# Side-chain substitutions in a nanobody against an AraC family transcriptional regulator

Target, an AraC family transcriptional regulator: MRWNEPENEAPVRMERSNGYLICLQRRYLAEYPYWVNDRPMPAMPLNAGQFLFLDLNEEHASVTRGAVDCVSMYASHEALQQFHDEHDLGSVGPLRTASGVAFDDGVIRNLGECLVTAFERQEPATQLFADGIALALLTHISAAYAERPVVVHAIRGGLAQWQERRAKEMLLANLDGKIGLGELARACGLSRSHFAREFKATTGLPPLQWLQAQRIERAKNLLLKPSVPIELIAHQCGFTDQSHFTRSFSKVVGVTPGSWRRLRSL

Starting nanobody (VHH), numbered sequentially along the chain: EVQLVESGGGLVQAGGSLRLSCAASGSFSLNGYSRWYRQAPGKQRELVASINHNGIKMYVDSVKGRFTISRDNAENTLYLQMNSLKPEDTAVYYCWDEPGFSSERSYWGQGTQVTVSS

Here is the predicted structure of the unmutated complex.
Amino acid sequence: MRWNEPENEAPVRMERSNGYLICLQRRYLAEYPYWVNDRPMPAMPLNAGQFLFLDLNEEHASVTRGAVDCVSMYASHEALQQFHDEHDLGSVGPLRTASGVAFDDGVIRNLGECLVTAFERQEPATQLFADGIALALLTHISAAYAERPVVVHAIRGGLAQWQERRAKEMLLANLDGKIGLGELARACGLSRSHFAREFKATTGLPPLQWLQAQRIERAKNLLLKPSVPIELIAHQCGFTDQSHFTRSFSKVVGVTPGSWRRLRSL
Amino acid sequence: EVQLVESGGGLVQAGGSLRLSCAASGSFSLNGYSRWYRQAPGKQRELVASINHNGIKMYVDSVKGRFTISRDNAENTLYLQMNSLKPEDTAVYYCWDEPGFSSERSYWGQGTQVTVSS
Repeated sequence: MRWNEPENEAPVRMERSNGYLICLQRRYLAEYPYWVNDRPMPAMPLNAGQFLFLDLNEEHASVTRGAVDCVSMYASHEALQQFHDEHDLGSVGPLRTASGVAFDDGVIRNLGECLVTAFERQEPATQLFADGIALALLTHISAAYAERPVVVHAIRGGLAQWQERRAKEMLLANLDGKIGLGELARACGLSRSHFAREFKATTGLPPLQWLQAQRIERAKNLLLKPSVPIELIAHQCGFTDQSHFTRSFSKVVGVTPGSWRRLRSL
Repeated sequence: EVQLVESGGGLVQAGGSLRLSCAASGSFSLNGYSRWYRQAPGKQRELVASINHNGIKMYVDSVKGRFTISRDNAENTLYLQMNSLKPEDTAVYYCWDEPGFSSERSYWGQGTQVTVSS
């Protein structure tokens, strides 16, 4: 036997967290007792399509009776900061939240309804769709609800031209591959993970794999000079020994360095 | 049909701990709350804690700081960690959820007895 939700008369307190909560109402929500930091708030009903926008660093408590039909969307400060880092938007500033205020925003309403559809279907492609909606939400609240709205500039991924040049110069100056990813990222003003992603988007390869491809191309050019010993070529391309060079070259090129030289010296 | 099965109840001395589990045969609700309720003898069933699909947790004052609700969506399991138990926590504890299938009705578990002795 199924039971309806029992009526609750005691206040329920939301656990604090460093983030923001949007509660988009799918149907009318009558006024109810509500507190922020133990201060009673003016009662305000919400119509379908309106939402609450809460800063969870504050303590929220309520007495909620009956069924509540809302779509909850949560953005932690960490998630917002990662989004800002990935899109070069700077530090996350405060968002314009307000307790006891019914918010109205067509973008939030429409994104919320799209999430409802995604949740109801629960297919593998549905999860990817929901992730896309979450990204749109983060973009919108960063643009519309920050105290100093940010402008999203990213039309295409990848490194800026000066970043690409700097990273490539540093890699080529350190052919042995011992330069750290952190040092490259710092030189470009990016986090380690952000730099690796943007370098791959720009060049098609992760930084160290790109360097290995450059080492092999350098080796090919040196191999065209028949008087240069293969052992010397290995060292000039940053390999510790000829055996490692031969394996790496053969894996990339498909033939040994010696065979490649013979084929090209004709 | 989702089935909810509670476990982990029992007899414990005051100041002790118990961990309740609620196994679901389907997915927990993506657009609602999973909750623990309790009912002491002669009392109405009362809310203890809630968690939503985003992981936002809510507690009544009488358990705040002592009880922790959590949900493992990969295992379809809801938990209630109960620390610093008091005799007034003695009750039958019920799991509650709206399943991930199309249904307008919520579901209850059968309950698990928690008894805290003085």

All structures and effects described here were computed, not measured, with each outcome drawn from a comparison of predicted interfaces.

## 1. I to M at position 56

The starting design served as the first reference. Its I56, in CDR2, packed against target residues M14 and Y74. With methionine in its place, predicted binding was much weaker, and the substitution was rejected.

No reliable pose emerged, so there were no new contacts to inspect. Both residues are hydrophobic, but the compact, branched isoleucine may have fitted this patch in a way that a longer, more flexible chain could not.

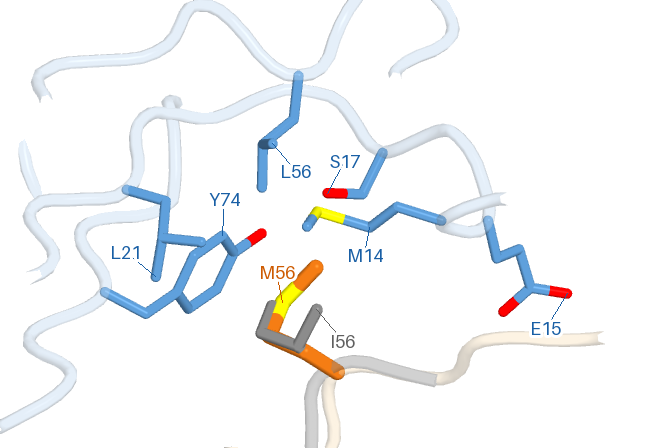
I to M at position 56 near target M14, L56 and Y74, with the old side chain in gray, the new one in orange and target residues in blue. The close-ups each come from a single predicted structure, whose polar contacts are dashed; some don't hold up in repeat predictions, and the text doesn't count them.

## 2. S to A at position 103

S103, in CDR3, had no persistent contact with the target. The change to alanine was predicted to be neutral and was not kept.

Alanine formed no lasting contact either, so the hydroxyl seemed dispensable at this stage. The packing of binder W96 on target E5 disappeared at no evident cost.

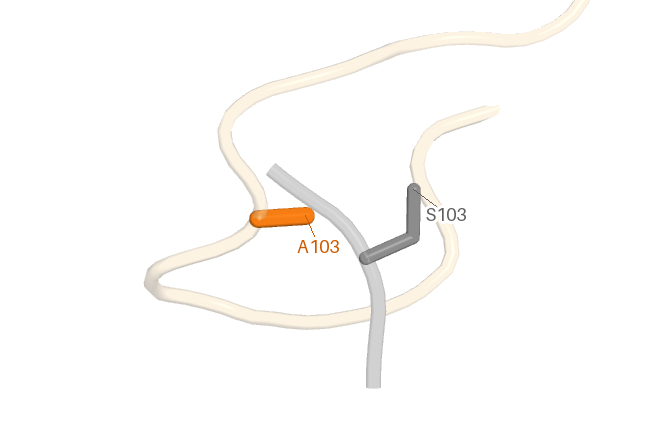
S to A at position 103, with the old binder overlaid on the new pose and no target residue near enough to show.

## 3. L to W at position 30

In CDR1, L30 only grazed target F119 and Q122. Tryptophan left predicted binding essentially unchanged, and the reference stood.

The indole ring found no steady partner. Extra hydrophobic surface generally helps only when it can be buried, which apparently did not happen here.

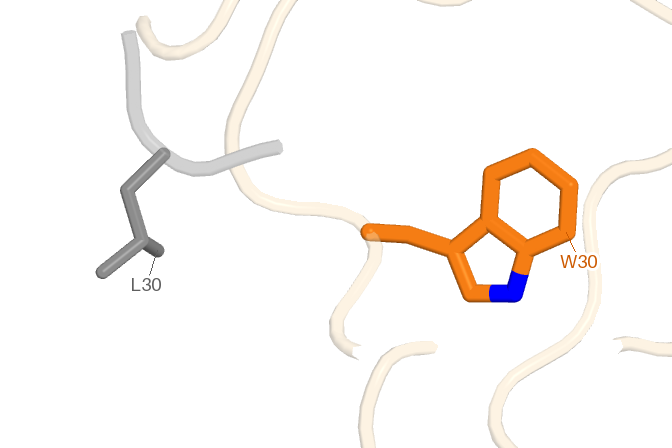
L to W at position 30, with the old binder overlaid on the new pose and no target residue within drawing range.

## 4. Y to L at position 33

Y33, also in CDR1, made marginal contact with target S72. By the score, the leucine variant was on a par with the reference, and tyrosine stayed.

Leucine did not engage the target consistently. In this background, the ring probably contributed too little for its removal to matter.

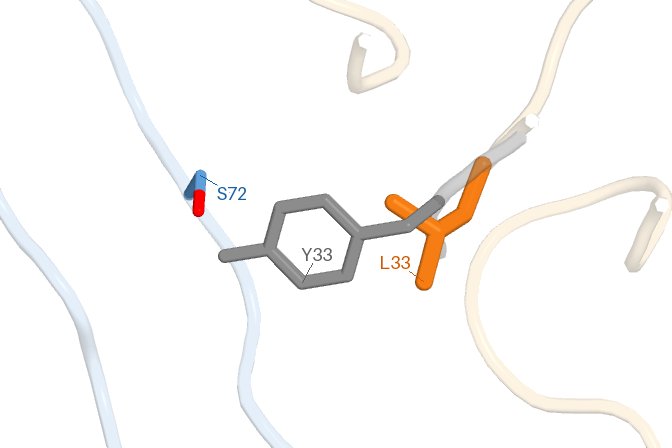
Y to L at position 33, shown with target S72.

## 5. R to D at position 35

R35 of CDR1 formed a salt bridge with E5, in a loop near the target's N terminus. Aspartate was predicted to be strongly deleterious and was discarded.

The variant could not be docked with confidence. Reversing the charge would remove the ion pair and could bring a carboxylate near the glutamate, a plausible cause of the loss.

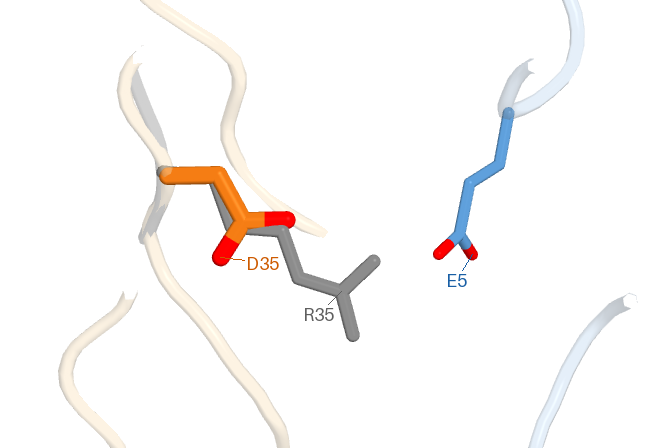
R to D at position 35 beside target E5, with the variant superimposed on the reference pose.

## 6. R to Y at position 35

This step replaced the same arginine, the partner of target E5, with an uncharged aromatic residue. Predicted binding was far weaker, so R35 remained.

Again the pose was uncertain. Because tyrosine carries no charge, repulsion could not account for both results. The position more likely needed something arginine supplied, such as positive charge or a long reach ending in hydrogen-bond donors.

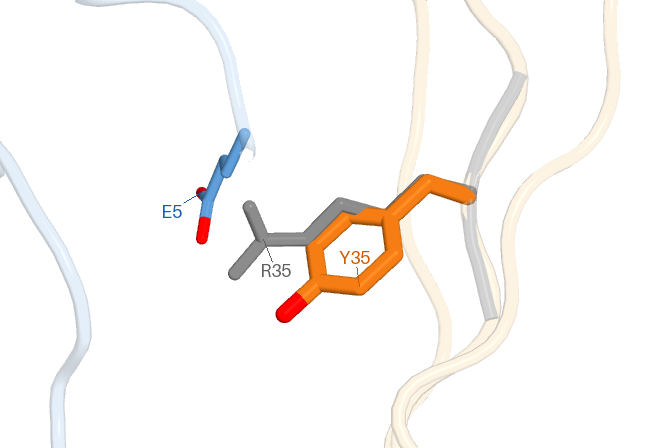
R to Y at position 35 beside target E5, with the variant placed on the reference pose.

## 7. H to S at position 53

H53, in CDR2, lay against target S72 and hydrogen-bonded to its backbone. The serine variant was inferior by the score and was set aside.

The pose shifted: S53 packed on target M1, and binder W96 lost its contact with E5. Serine can form hydrogen bonds, but it was probably too short to hold the strand around S72 as the imidazole had.

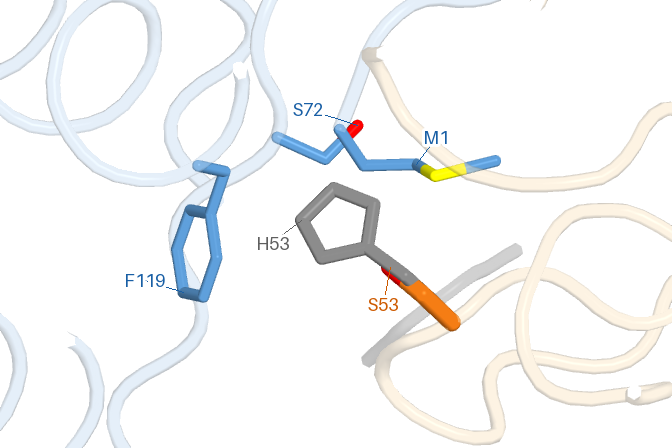
H to S at position 53, with target M1, S72 and F119.

## 8. M to A at position 58

M58 of CDR2 rested across the target strand formed by V12, R13 and M14. Truncation to alanine was predicted to be beneficial, and this variant became the reference.

A58 retained only the contact with M14, while nearby binder I56 gained packing on target L56. The flanking binder residues, K57 and Y59, paired backbone to backbone with target E15 and R13. Such pairing holds chains close together, so a small side chain may have let CDR2 settle more comfortably.

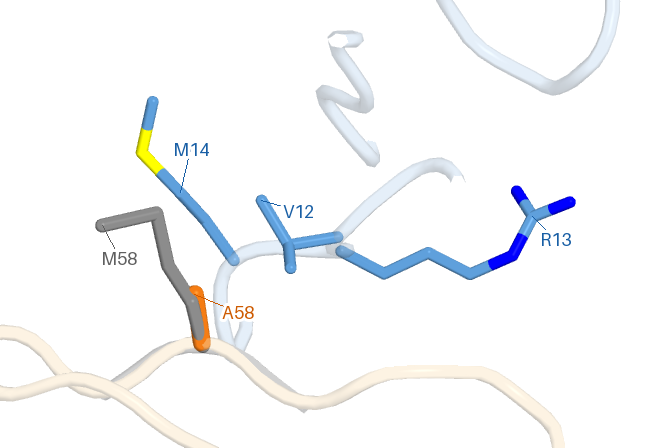
M to A at position 58, alongside target V12, R13 and M14.

## 9. N to F at position 54

In the new reference, N54 of CDR2 packed on target S72 and Y74. Phenylalanine gave weaker predicted binding and was not adopted.

The ring kept those contacts and added target M73, but binder L47 lost its packing on N8. Broader local contact was therefore no guarantee of improvement. Asparagine had hydrogen-bonded to the S72 backbone in the starting design, which suggested that this site suited a small polar group better than a bulky ring.

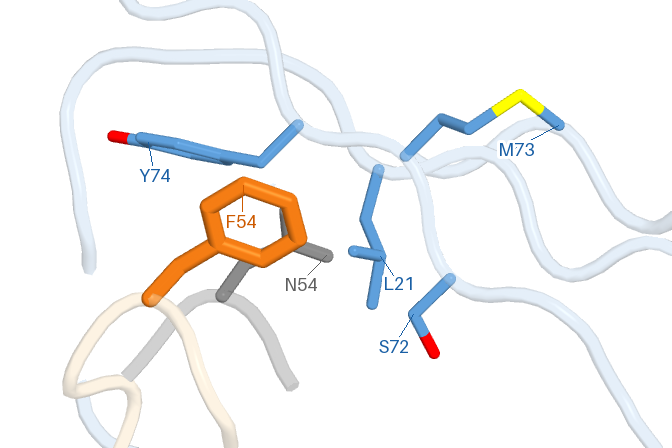
N to F at position 54, among target L21, S72, M73 and Y74.

## 10. A to I at position 58

A58 contacted target M14. With isoleucine there, the design was markedly inferior by the score, and alanine was retained.

I58 reached both V12 and M14, and binder N31 picked up target F119. However, binder L47 lost V12, I56 lost L56, and S103 lost a contact it had acquired with A67. The branched side chain may have wedged the surfaces apart. Alanine's advantage over both methionine and isoleucine pointed to limited room here.

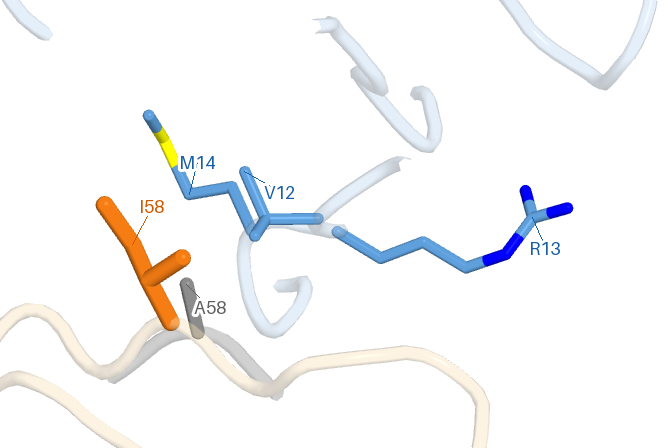
A to I at position 58, facing target V12, R13 and M14.

## 11. E to Q at position 98

E98, in CDR3, merely brushed V68 in a target loop. Glutamine made predicted binding stronger and joined A58 in a new reference.

Q98 packed on V68 and hydrogen-bonded to its backbone. Other binder residues engaged the same loop: Y33 packed on V68, W96 packed on A67, and R35 hydrogen-bonded to the G66 backbone. Glutamine is about the size of glutamate but is neutral and can donate hydrogen bonds. That probably let it approach backbone carbonyls without the cost of burying a charge.

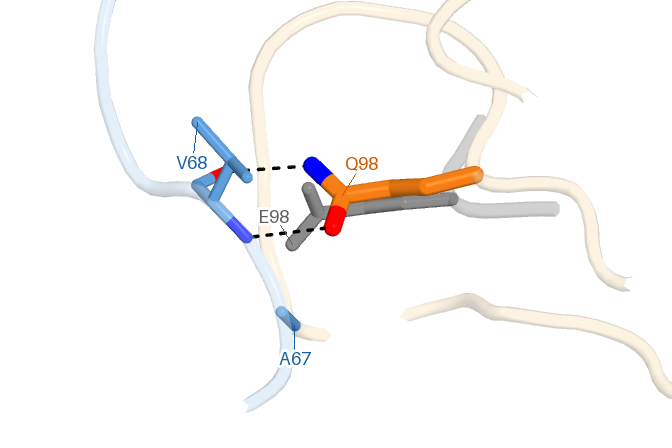
E to Q at position 98, next to target A67 and V68.

## 12. E to D at position 104

E104 of CDR3 made only glancing contact with target R27. Shortening it to aspartate had no appreciable effect on predicted binding, so glutamate stayed.

D104 nevertheless formed salt bridges with target R2 and R27. Exposed ion pairs often barely repay the cost of shedding water and immobilizing side chains, which may explain the lack of gain.

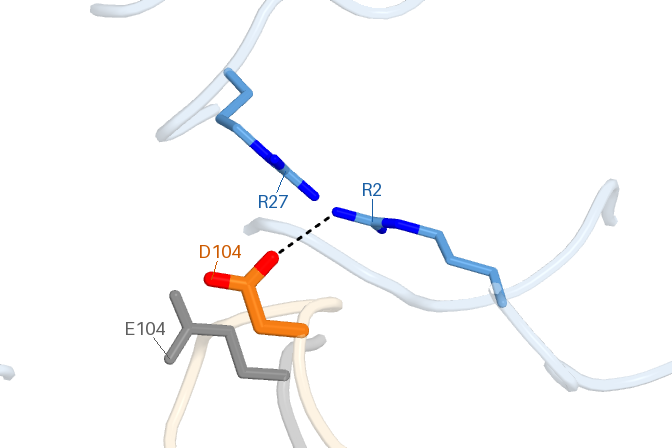
E to D at position 104, with target R2 and R27.

## 13. F to I at position 28

F28, in CDR1, had no regular partner on the target. Isoleucine was predicted to be neutral, and the reference was unchanged.

I28 likewise stayed clear of the target, consistent with a position outside the interface.

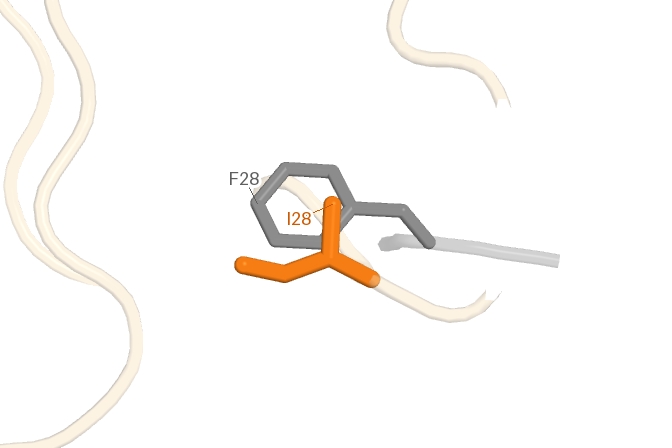
F to I at position 28, with no target residue close enough to appear.

## 14. Y to K at position 33

By this step, binder Y33 packed on target V68. Lysine was predicted to be deleterious and was rejected.

K33 scarcely reached V68. The binder also lost the hydrogen bonds from R35 to G66 and from Q98 to V68, along with W96's packing on A67. Binder I56 gained contact with M14, while K64 packed against the similarly charged R13. The tyrosine probably supported the contacts around this loop. Leucine had been tolerated before those contacts formed, so either lysine's charge or the changed surroundings could explain the difference.

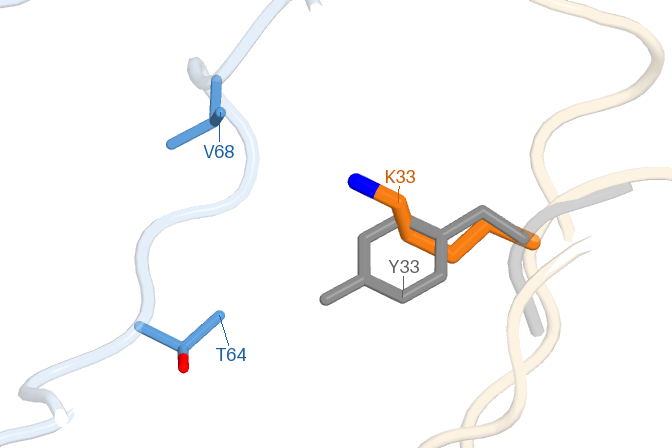
Y to K at position 33, near target T64 and V68.

## What the target wants from a binder

The best design carried M to A at position 58 and E to Q at position 98. Its interface was modelled with confidence, and its predicted binding was much stronger than that of the start.

Final sequence: EVQLVESGGGLVQAGGSLRLSCAASGSFSLNGYSRWYRQAPGKQRELVASINHNGIKAYVDSVKGRFTISRDNAENTLYLQMNSLKPEDTAVYYCWDQPGFSSERSYWGQGTQVTVSS

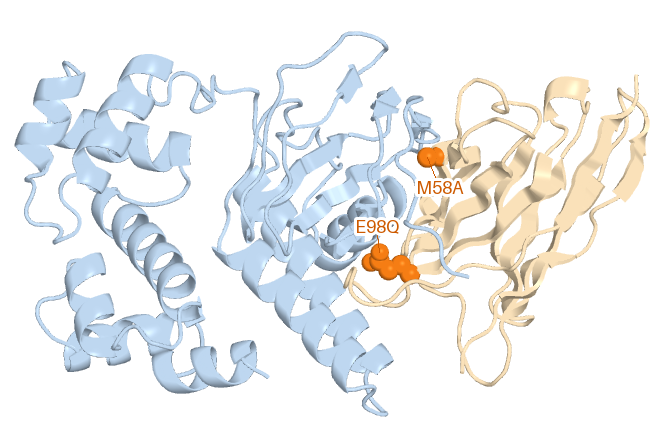
The final complex, with the target in pale blue, the binder in pale orange and the substituted side chains as orange spheres.

Along the target's V12 to E15 segment, the predictions favored backbone pairing through binder K57 and Y59, with a small residue at 58. Near target S72 and Y74, they favored isoleucine at 56 and asparagine at 54. Histidine was preferred to serine at 53, although it had no steady contact in the final model.

At the target's G66 to V68 loop, they favored a neutral amide at 98, supported by tyrosine at 33 and arginine at 35. That arginine had initially paired with target E5.

Other final contacts were not probed in this design. Binder F101 packed on the hydrophobic V71, V116 and F119, and S103 now hydrogen-bonded to D69. Binder Y37, R45, L47, W96 and W108 covered the target's N-terminal stretch, while D61 and K64 formed salt bridges with R13 and E59, respectively.

The predictions argued against bulk at 54 or 58, methionine at 56, lysine at 33, and aspartate or tyrosine at 35. A larger ring at 30 and added salt bridges at 104 brought no predicted benefit.